User: The target is the biotin carboxyl carrier protein of acetyl-CoA carboxylase, from Bacillota.

Target sequence: MKKYNITVNGSLYEVEVEELGGVESSAAPAAAAAPKAAPKAKSAAPKPSGQAGAVNAPMPGTILSVDVKAGDSVKAGDTLCILEAMKMENEIVAPVDATVKGVHVNKGDTVANGDLLITLE

Starting minibinder: SSSAEYRAMLRMFEARLAFLETNLAIYQRIVAKGKISKRLERKVERLLKNAKMFREMAREEMETPEMQEIYNKAKTVVRNLEALLKEIRSQ

Structure prediction before any mutation:
Amino acid sequence: MKKYNITVNGSLYEVEVEELGGVESSAAPAAAAAPKAAPKAKSAAPKPSGQAGAVNAPMPGTILSVDVKAGDSVKAGDTLCILEAMKMENEIVAPVDATVKGVHVNKGDTVANGDLLITLE
Amino acid sequence: SSSAEYRAMLRMFEARLAFLETNLAIYQRIVAKGKISKRLERKVERLLKNAKMFREMAREEMETPEMQEIYNKAKTVVRNLEALLKEIRSQ
Repeated sequence: MKKYNITVNGSLYEVEVEELGGVESSAAPAAAAAPKAAPKAKSAAPKPSGQAGAVNAPMPGTILSVDVKAGDSVKAGDTLCILEAMKMENEIVAPVDATVKGVHVNKGDTVANGDLLITLE
Repeated sequence: SSSAEYRAMLRMFEARLAFLETNLAIYQRIVAKGKISKRLERKVERLLKNAKMFREMAREEMETPEMQEIYNKAKTVVRNLEALLKEIRSQ
């Protein structure tokens, strides 16, 4: 019979001892809801400025080649990089005439859906 | 569950269809501006090959109304790419 009863830690009662009271997981309760999940699902925020263009991965895959460098001028339809997905090569092309502001991937990189590949300006 | 697996597959097919439709629209705009070249012809040929492969993948999964709709849209993309390629070659 414990004189400390309760509780109790996460319990109870009395006490004692259940001094696991430090375990009330004060951090854990906050962490219990912390899964990173929420951030990604909602982060589909659009690009705010309409002139600079982000070219994102349309699907998960592997970069087979990168055909441009920062500073290059490209015309609509020019290949920026090639992404392998579903065992098919997918040409990621410039949607408009633009200058390459930045290249954010290298040959051999694995990308997820929505990963930034190239920035156009 | 198998429903979750089906929804993941459906999302992959939808993303692929959207990619094909986007590239078709880009190439159609270039042709409409008269900027036709052998390089553009080869790009349209490669996209057509990819669209045909995708159409057959969608055909094999055509058990649900959602996949039937994707298959129908894939057929339309293939037809539009074939027409675009014919227009390019007539130059």

Model: All structures and binding outcomes here are computed, not measured.

User: Are K43I and M57Y together expected to increase the binder's affinity?

Model: No; a large decrease is expected. Binder Lys43 hydrogen-bonds to target Thr79 and the Gly77 backbone and forms a salt bridge with Glu91, while binder Met57 rests against target Met86. The variant has no reliable pose, and neither swap can be blamed alone. The starting sequence remains the working design.

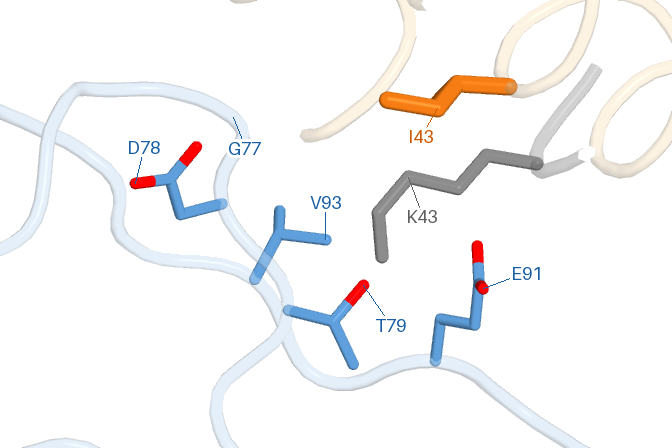
K43I near target Gly77, Thr79 and Glu91, with the old side chain gray, the new one orange and target residues blue. The close-ups each come from a single predicted structure, whose polar contacts are dashed; the discussion ignores those that don't recur across predictions.

User: Should F19L, K35Y and N50L go into affinity maturation?

Model: No; they are predicted to undermine binding. Leu19 gains target Ile92 but loses Phe19's contacts with Met59 and Glu91. Leu50 cannot make Asn50's hydrogen bond to the target's Glu89 backbone. Binder position 35, in a loop, hardly participates, and Met57 loses target Met86.

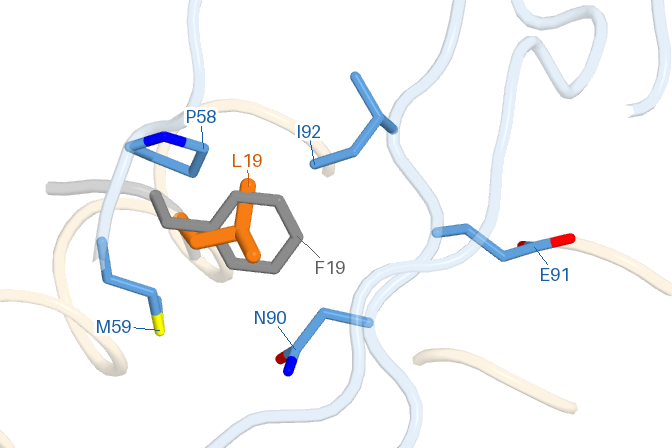
F19L beside target Pro58, Met59, Asn90, Glu91 and Ile92.

User: Say we engineer in A15G, Y27T and K43I. Gain, loss, or no real change?

Model: A large predicted loss, with no dependable pose. Binder Ala15 and Tyr27 only graze the target, so losing Lys43's polar contacts is a plausible cause, though it isn't isolated here.

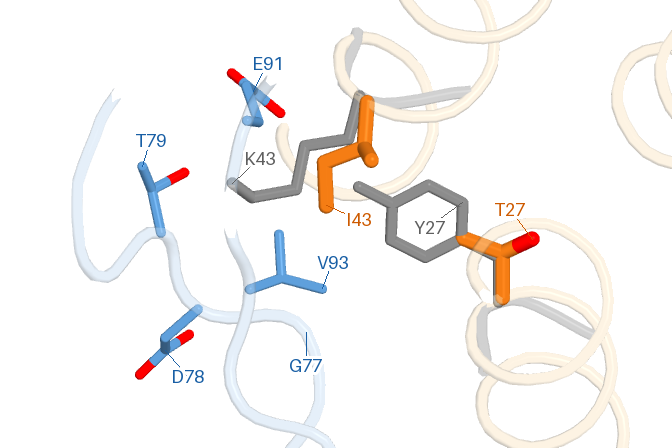
K43I and Y27T, laid onto the earlier pose, near target Gly77, Thr79, Glu91 and Val93.

User: Classify binding with F19H and A25G as increased, decreased, or unchanged.

Model: Increased, by prediction, and this becomes the working design. On the binder's first helix, His19 keeps Phe19's packing against target Pro58, Met59 and Asn90 and adds a hydrogen bond to the Glu91 backbone. A polar ring may suit this strand edge. Position 25 makes no lasting contact, but its contribution can't be separated.

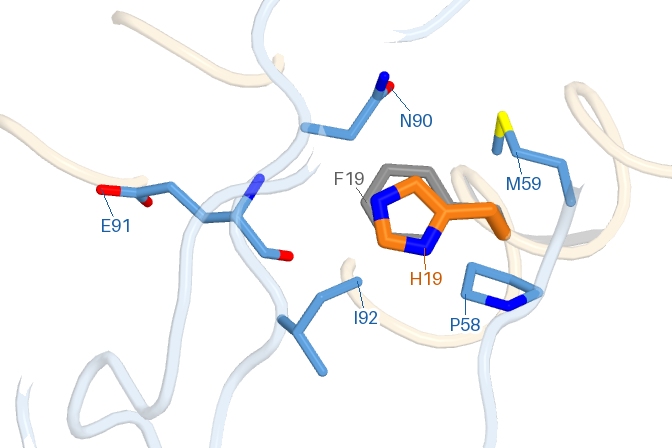
F19H beside target Pro58, Met59, Asn90 and Glu91.

User: If I introduce K43M, what happens to binding?

Model: Predicted binding falls sharply. Met43, on the binder's second helix, still touches target Gly77 but loses the hydrogen bonds and the Glu91 salt bridge. Methionine has similar reach, so lysine's charged tip seems to be what matters.

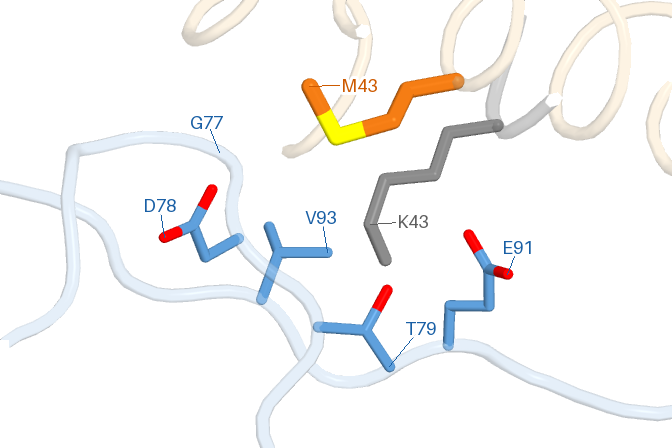
K43M near target Gly77, Thr79 and Glu91.

User: Is R39M expected to increase affinity?

Model: No; no real change is expected. Binder Arg39 only brushes target Asp78, and Met39 makes no stable contact, so apparently little is at stake. Arg39 stays.

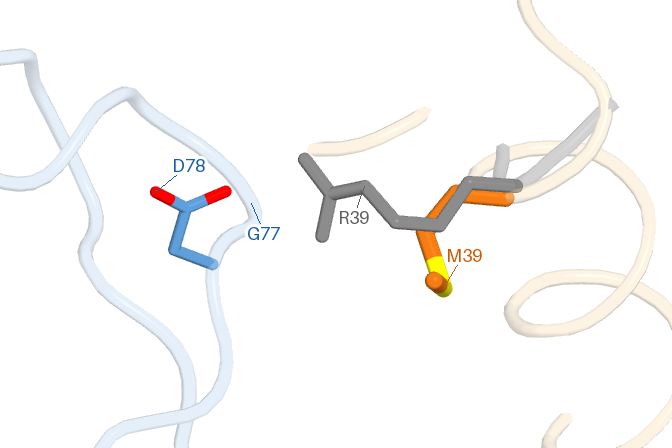
R39M near target Gly77 and Asp78.

User: Should R16A, I26P and R39M go forward?

Model: No; modelled binding is much weaker. Ala16 keeps target Met59 but loses Arg16's contacts with Met86 and Met88. Pro26 gives up Ile26's packing against target Val93 and Pro95, and may distort the helix. Binder Ile30 also leaves target Ala76, although some contacts form elsewhere. Since R39M alone is neutral, the other swaps are likelier causes.

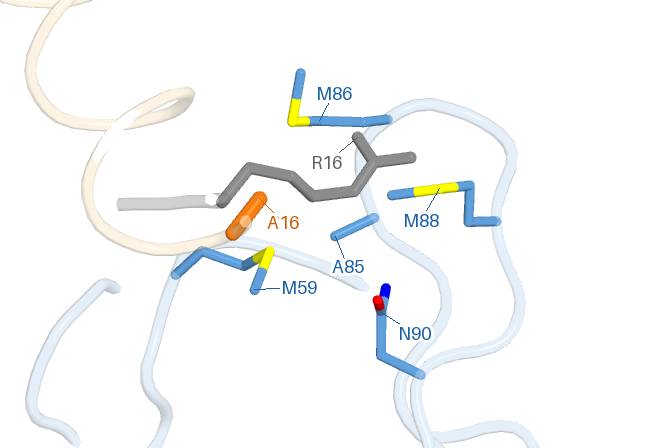
R16A beside target Met59, Met86 and Met88.

User: Say we combine R16F, H19Q and I26R. Gain, loss, or no real change?

Model: A large computed loss. Phe16 keeps the target methionines and adds Ala85, but Gln19 loses target Met59 and the Glu91 backbone bond. Arg26 trades target Val93 for Gly77 and a bond to the Pro95 backbone. Binder Ile30 loses target Ala76, and Lys43 its Gly77 bond. No single swap is isolated.

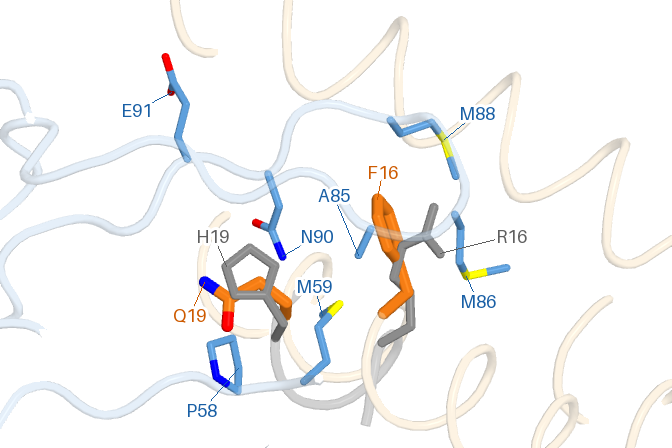
R16F and H19Q near target Pro58, Met59, Met86, Met88 and Glu91.

User: How would you classify the effect of R46L?

Model: Decreased binding is predicted. Binder Arg46 forms a salt bridge with target Glu91; Leu46 merely lies against it, and the pose shifts. That acid appears to favor positive partners.

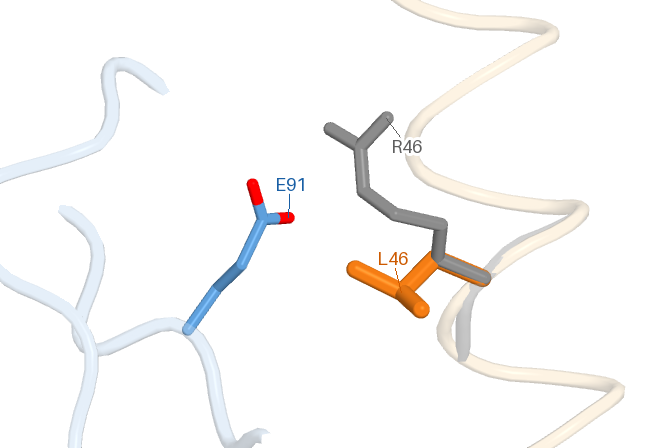
R46L beside target Glu91, with the old binder laid onto the new pose.

User: What happens if I introduce F13H, E14R and I30V?

Model: Predicted binding increases, and all three enter the working design. The contacts don't explain why. His13 touches target Met86 less than Phe13 does, binder position 14 stays clear of the target, and Val30 meets target Ala76 as Ile30 does. Binder Lys43 even loses its bond to target Gly77.

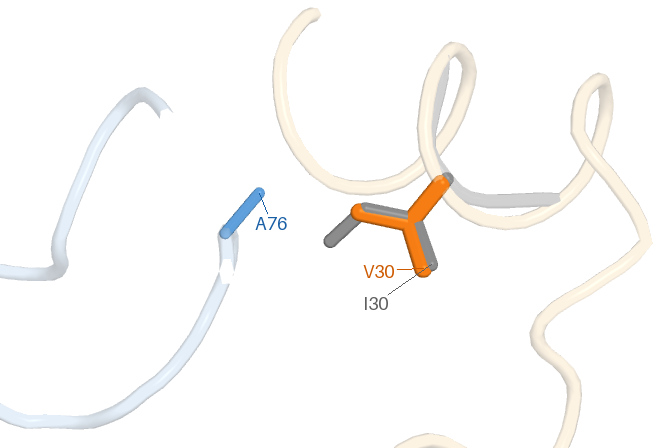
I30V beside target Ala76, with the old binder laid onto the new pose.

User: Are H19R and K43N expected to raise affinity?

Model: No; a steep drop is expected. Arg19 gains target Ile92 but loses Met59, Asn90 and the Glu91 backbone bond. Asn43 bonds to the target's Gly77 backbone instead of Thr79 and Glu91. The pose moves, and a new salt bridge from binder Arg39 to target Asp78 apparently cannot compensate.

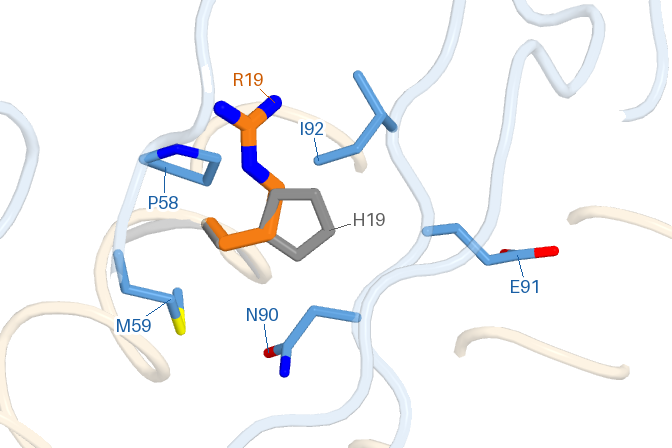
H19R near target Pro58, Met59, Glu91 and Ile92, with the binders overlaid.

User: Should R7K, R11Y and I26K go into maturation?

Model: No; predicted binding is far weaker, with no trustworthy pose. Binder Arg7 and Arg11 have no steady target partners, whereas Ile26 sits against target Val93 and Pro95. Putting a charge on that nonpolar patch may be responsible.

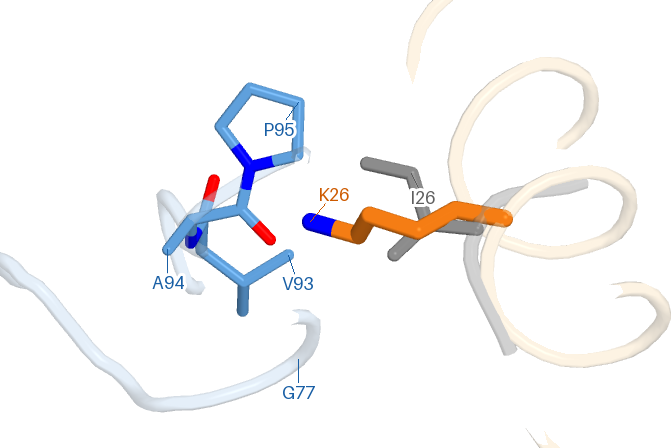
I26K, laid onto the earlier pose, near target Val93 and Pro95.

User: Say we make K43Y. Gain, loss, or neither?

Model: A predicted loss. Tyr43 leans on target Gly77 and Asp78 but gives up the Thr79 hydrogen bond and Glu91 salt bridge. Packing again seems a poor substitute for charge.

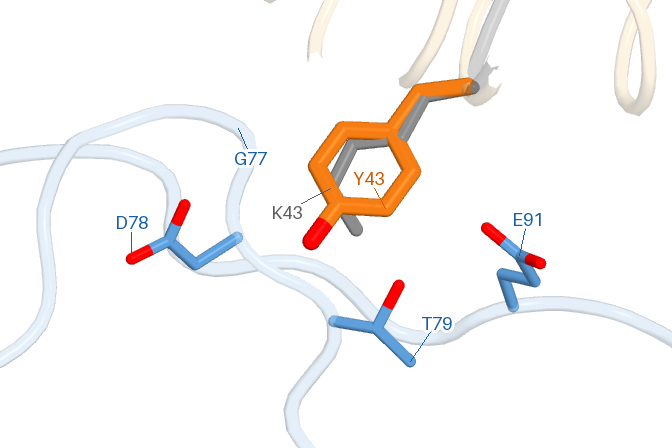
K43Y near target Gly77, Asp78, Thr79 and Glu91, with the binders overlaid.

User: Classify the effect of A15V.

Model: Greatly decreased, in the prediction. Binder Ala15 skims target Pro58 and Met59, while Val15 presses against Met59. The contacts don't explain the drop, though valine's branched side chain is less suited to helices.

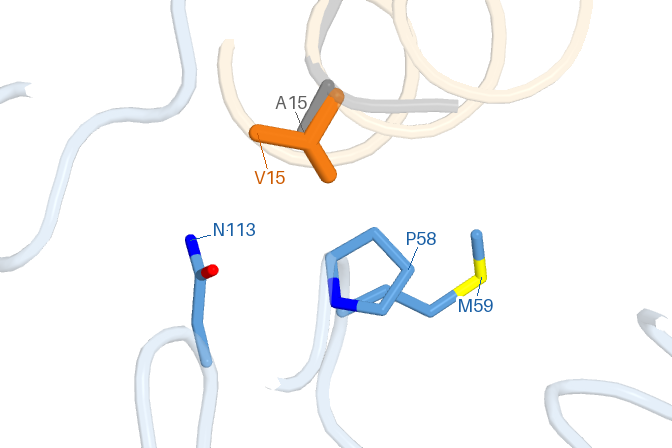
A15V near target Pro58, Met59 and Asn113, with the binders overlaid.

User: What happens to binding with M12F?

Model: It is predicted to stay put. Either hydrophobic side chain covers target Pro60 and Met86, although the pose shifts and binder Arg16 loses target Met88. The working design keeps Met12.

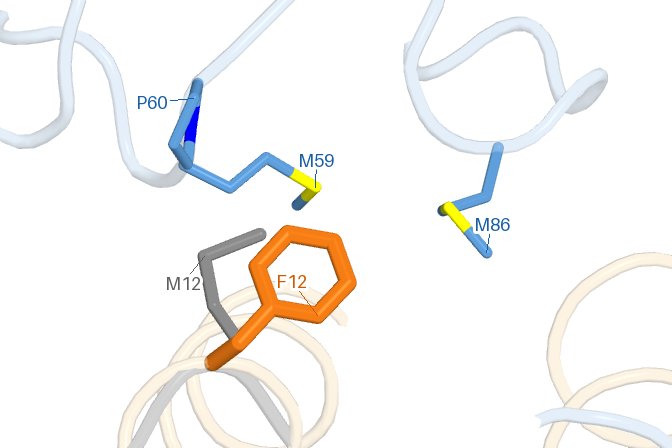
M12F beside target Met59, Pro60 and Met86, with the binders overlaid.

User: Is R29I expected to increase affinity?

Model: No; essentially no change is expected. Binder Arg29 only grazes target Pro95, and Ile29 finds no steady partner. Binder Arg16 again loses target Met88 without evident cost. The swap is left out.

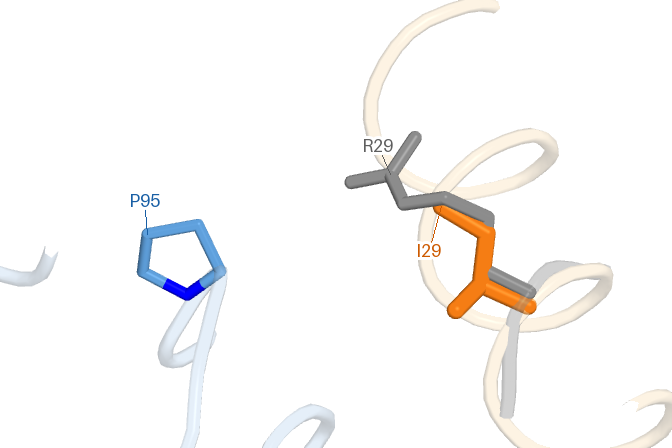
R29I near target Pro95.

User: Should R16M go forward?

Model: Yes; it is predicted to boost binding and joins the working design. Arg16 contacts target Met59 and Met88 and hydrogen-bonds to Asn90. Met16 gives up that bond but nestles against those residues and Met86, which binder Phe54 now also reaches. A flexible, nonpolar side chain probably suits this methionine cluster better than a charged one.

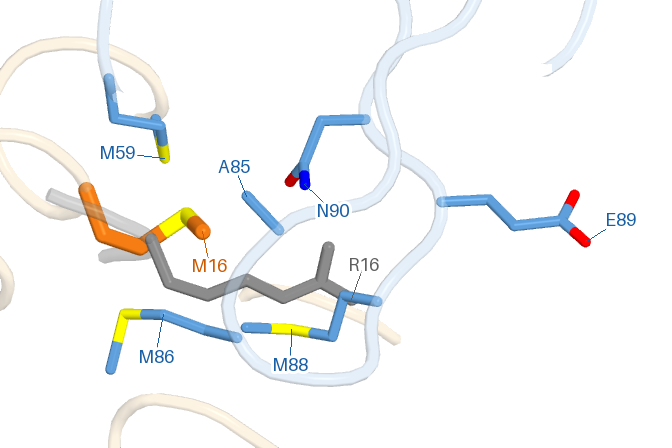
R16M among target Met59, Met86, Met88 and Asn90.

User: Say we add A15E and R29A. Gain, loss, or no real change?

Model: No real change is predicted, so neither is kept. Unlike the barely engaged Ala15, Glu15 packs against target Met59 and hydrogen-bonds to Asn113. Binder position 29 makes no stable contact either way. Tolerance of glutamate suggests that size alone isn't valine's problem at position 15.

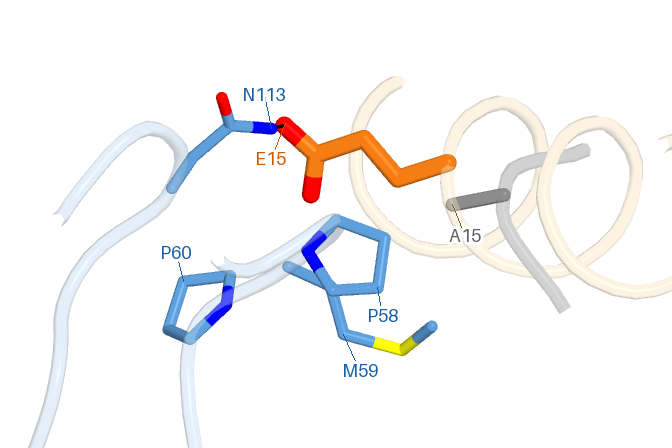
A15E near target Pro58, Met59, Pro60 and Asn113.

User: Which design comes out best, and what does this target want?

Model: The best carries F13H, E14R, R16M, F19H, A25G and I30V. It is predicted to bind far better than the start, with a confidently modelled interface.

Final sequence: SSSAEYRAMLRMHRAMLAHLETNLGIYQRVVAKGKISKRLERKVERLLKNAKMFREMAREEMETPEMQEIYNKAKTVVRNLEALLKEIRSQ

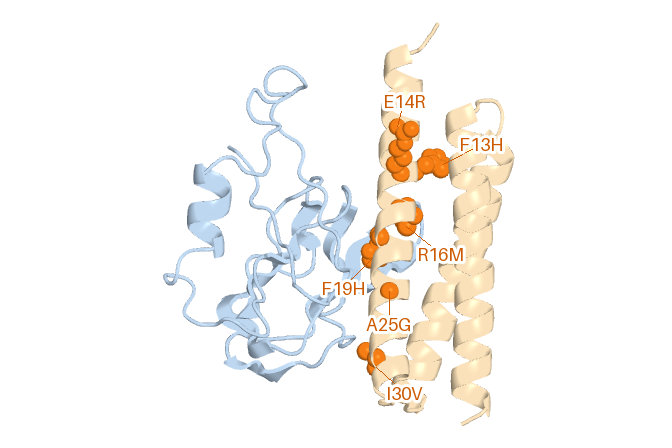
The final complex, with the target pale blue, the binder pale orange and side chains that differ from the start as orange spheres.

The predictions favor positive charge facing target Glu91, supplied by binder Lys43 and Arg46, with Lys43 also bonding to target Thr79. They favor nonpolar packing over the target's Met59, Met86 and Met88, led by binder Met16 and joined by Met12, Met53, Phe54 and Met57. Phenylalanine also serves at position 12.

Along the target's strand, binder Asn23 and Asn50 bond to the Glu91 and Glu89 backbones. Histidine appears to suit binder position 19, although its backbone bond is absent from the final model. Binder Ile26 and Val30 provide aliphatic cover for target Val93, Pro95 and Ala76.

In the binder, the predictions argue against neutral replacements at 43 or 46 and valine at 15. Proline or positive charge at 26 also looks unfavorable, though that evidence comes only from combined swaps. The swaps tried alone at peripheral positions 29 and 39 make little predicted difference.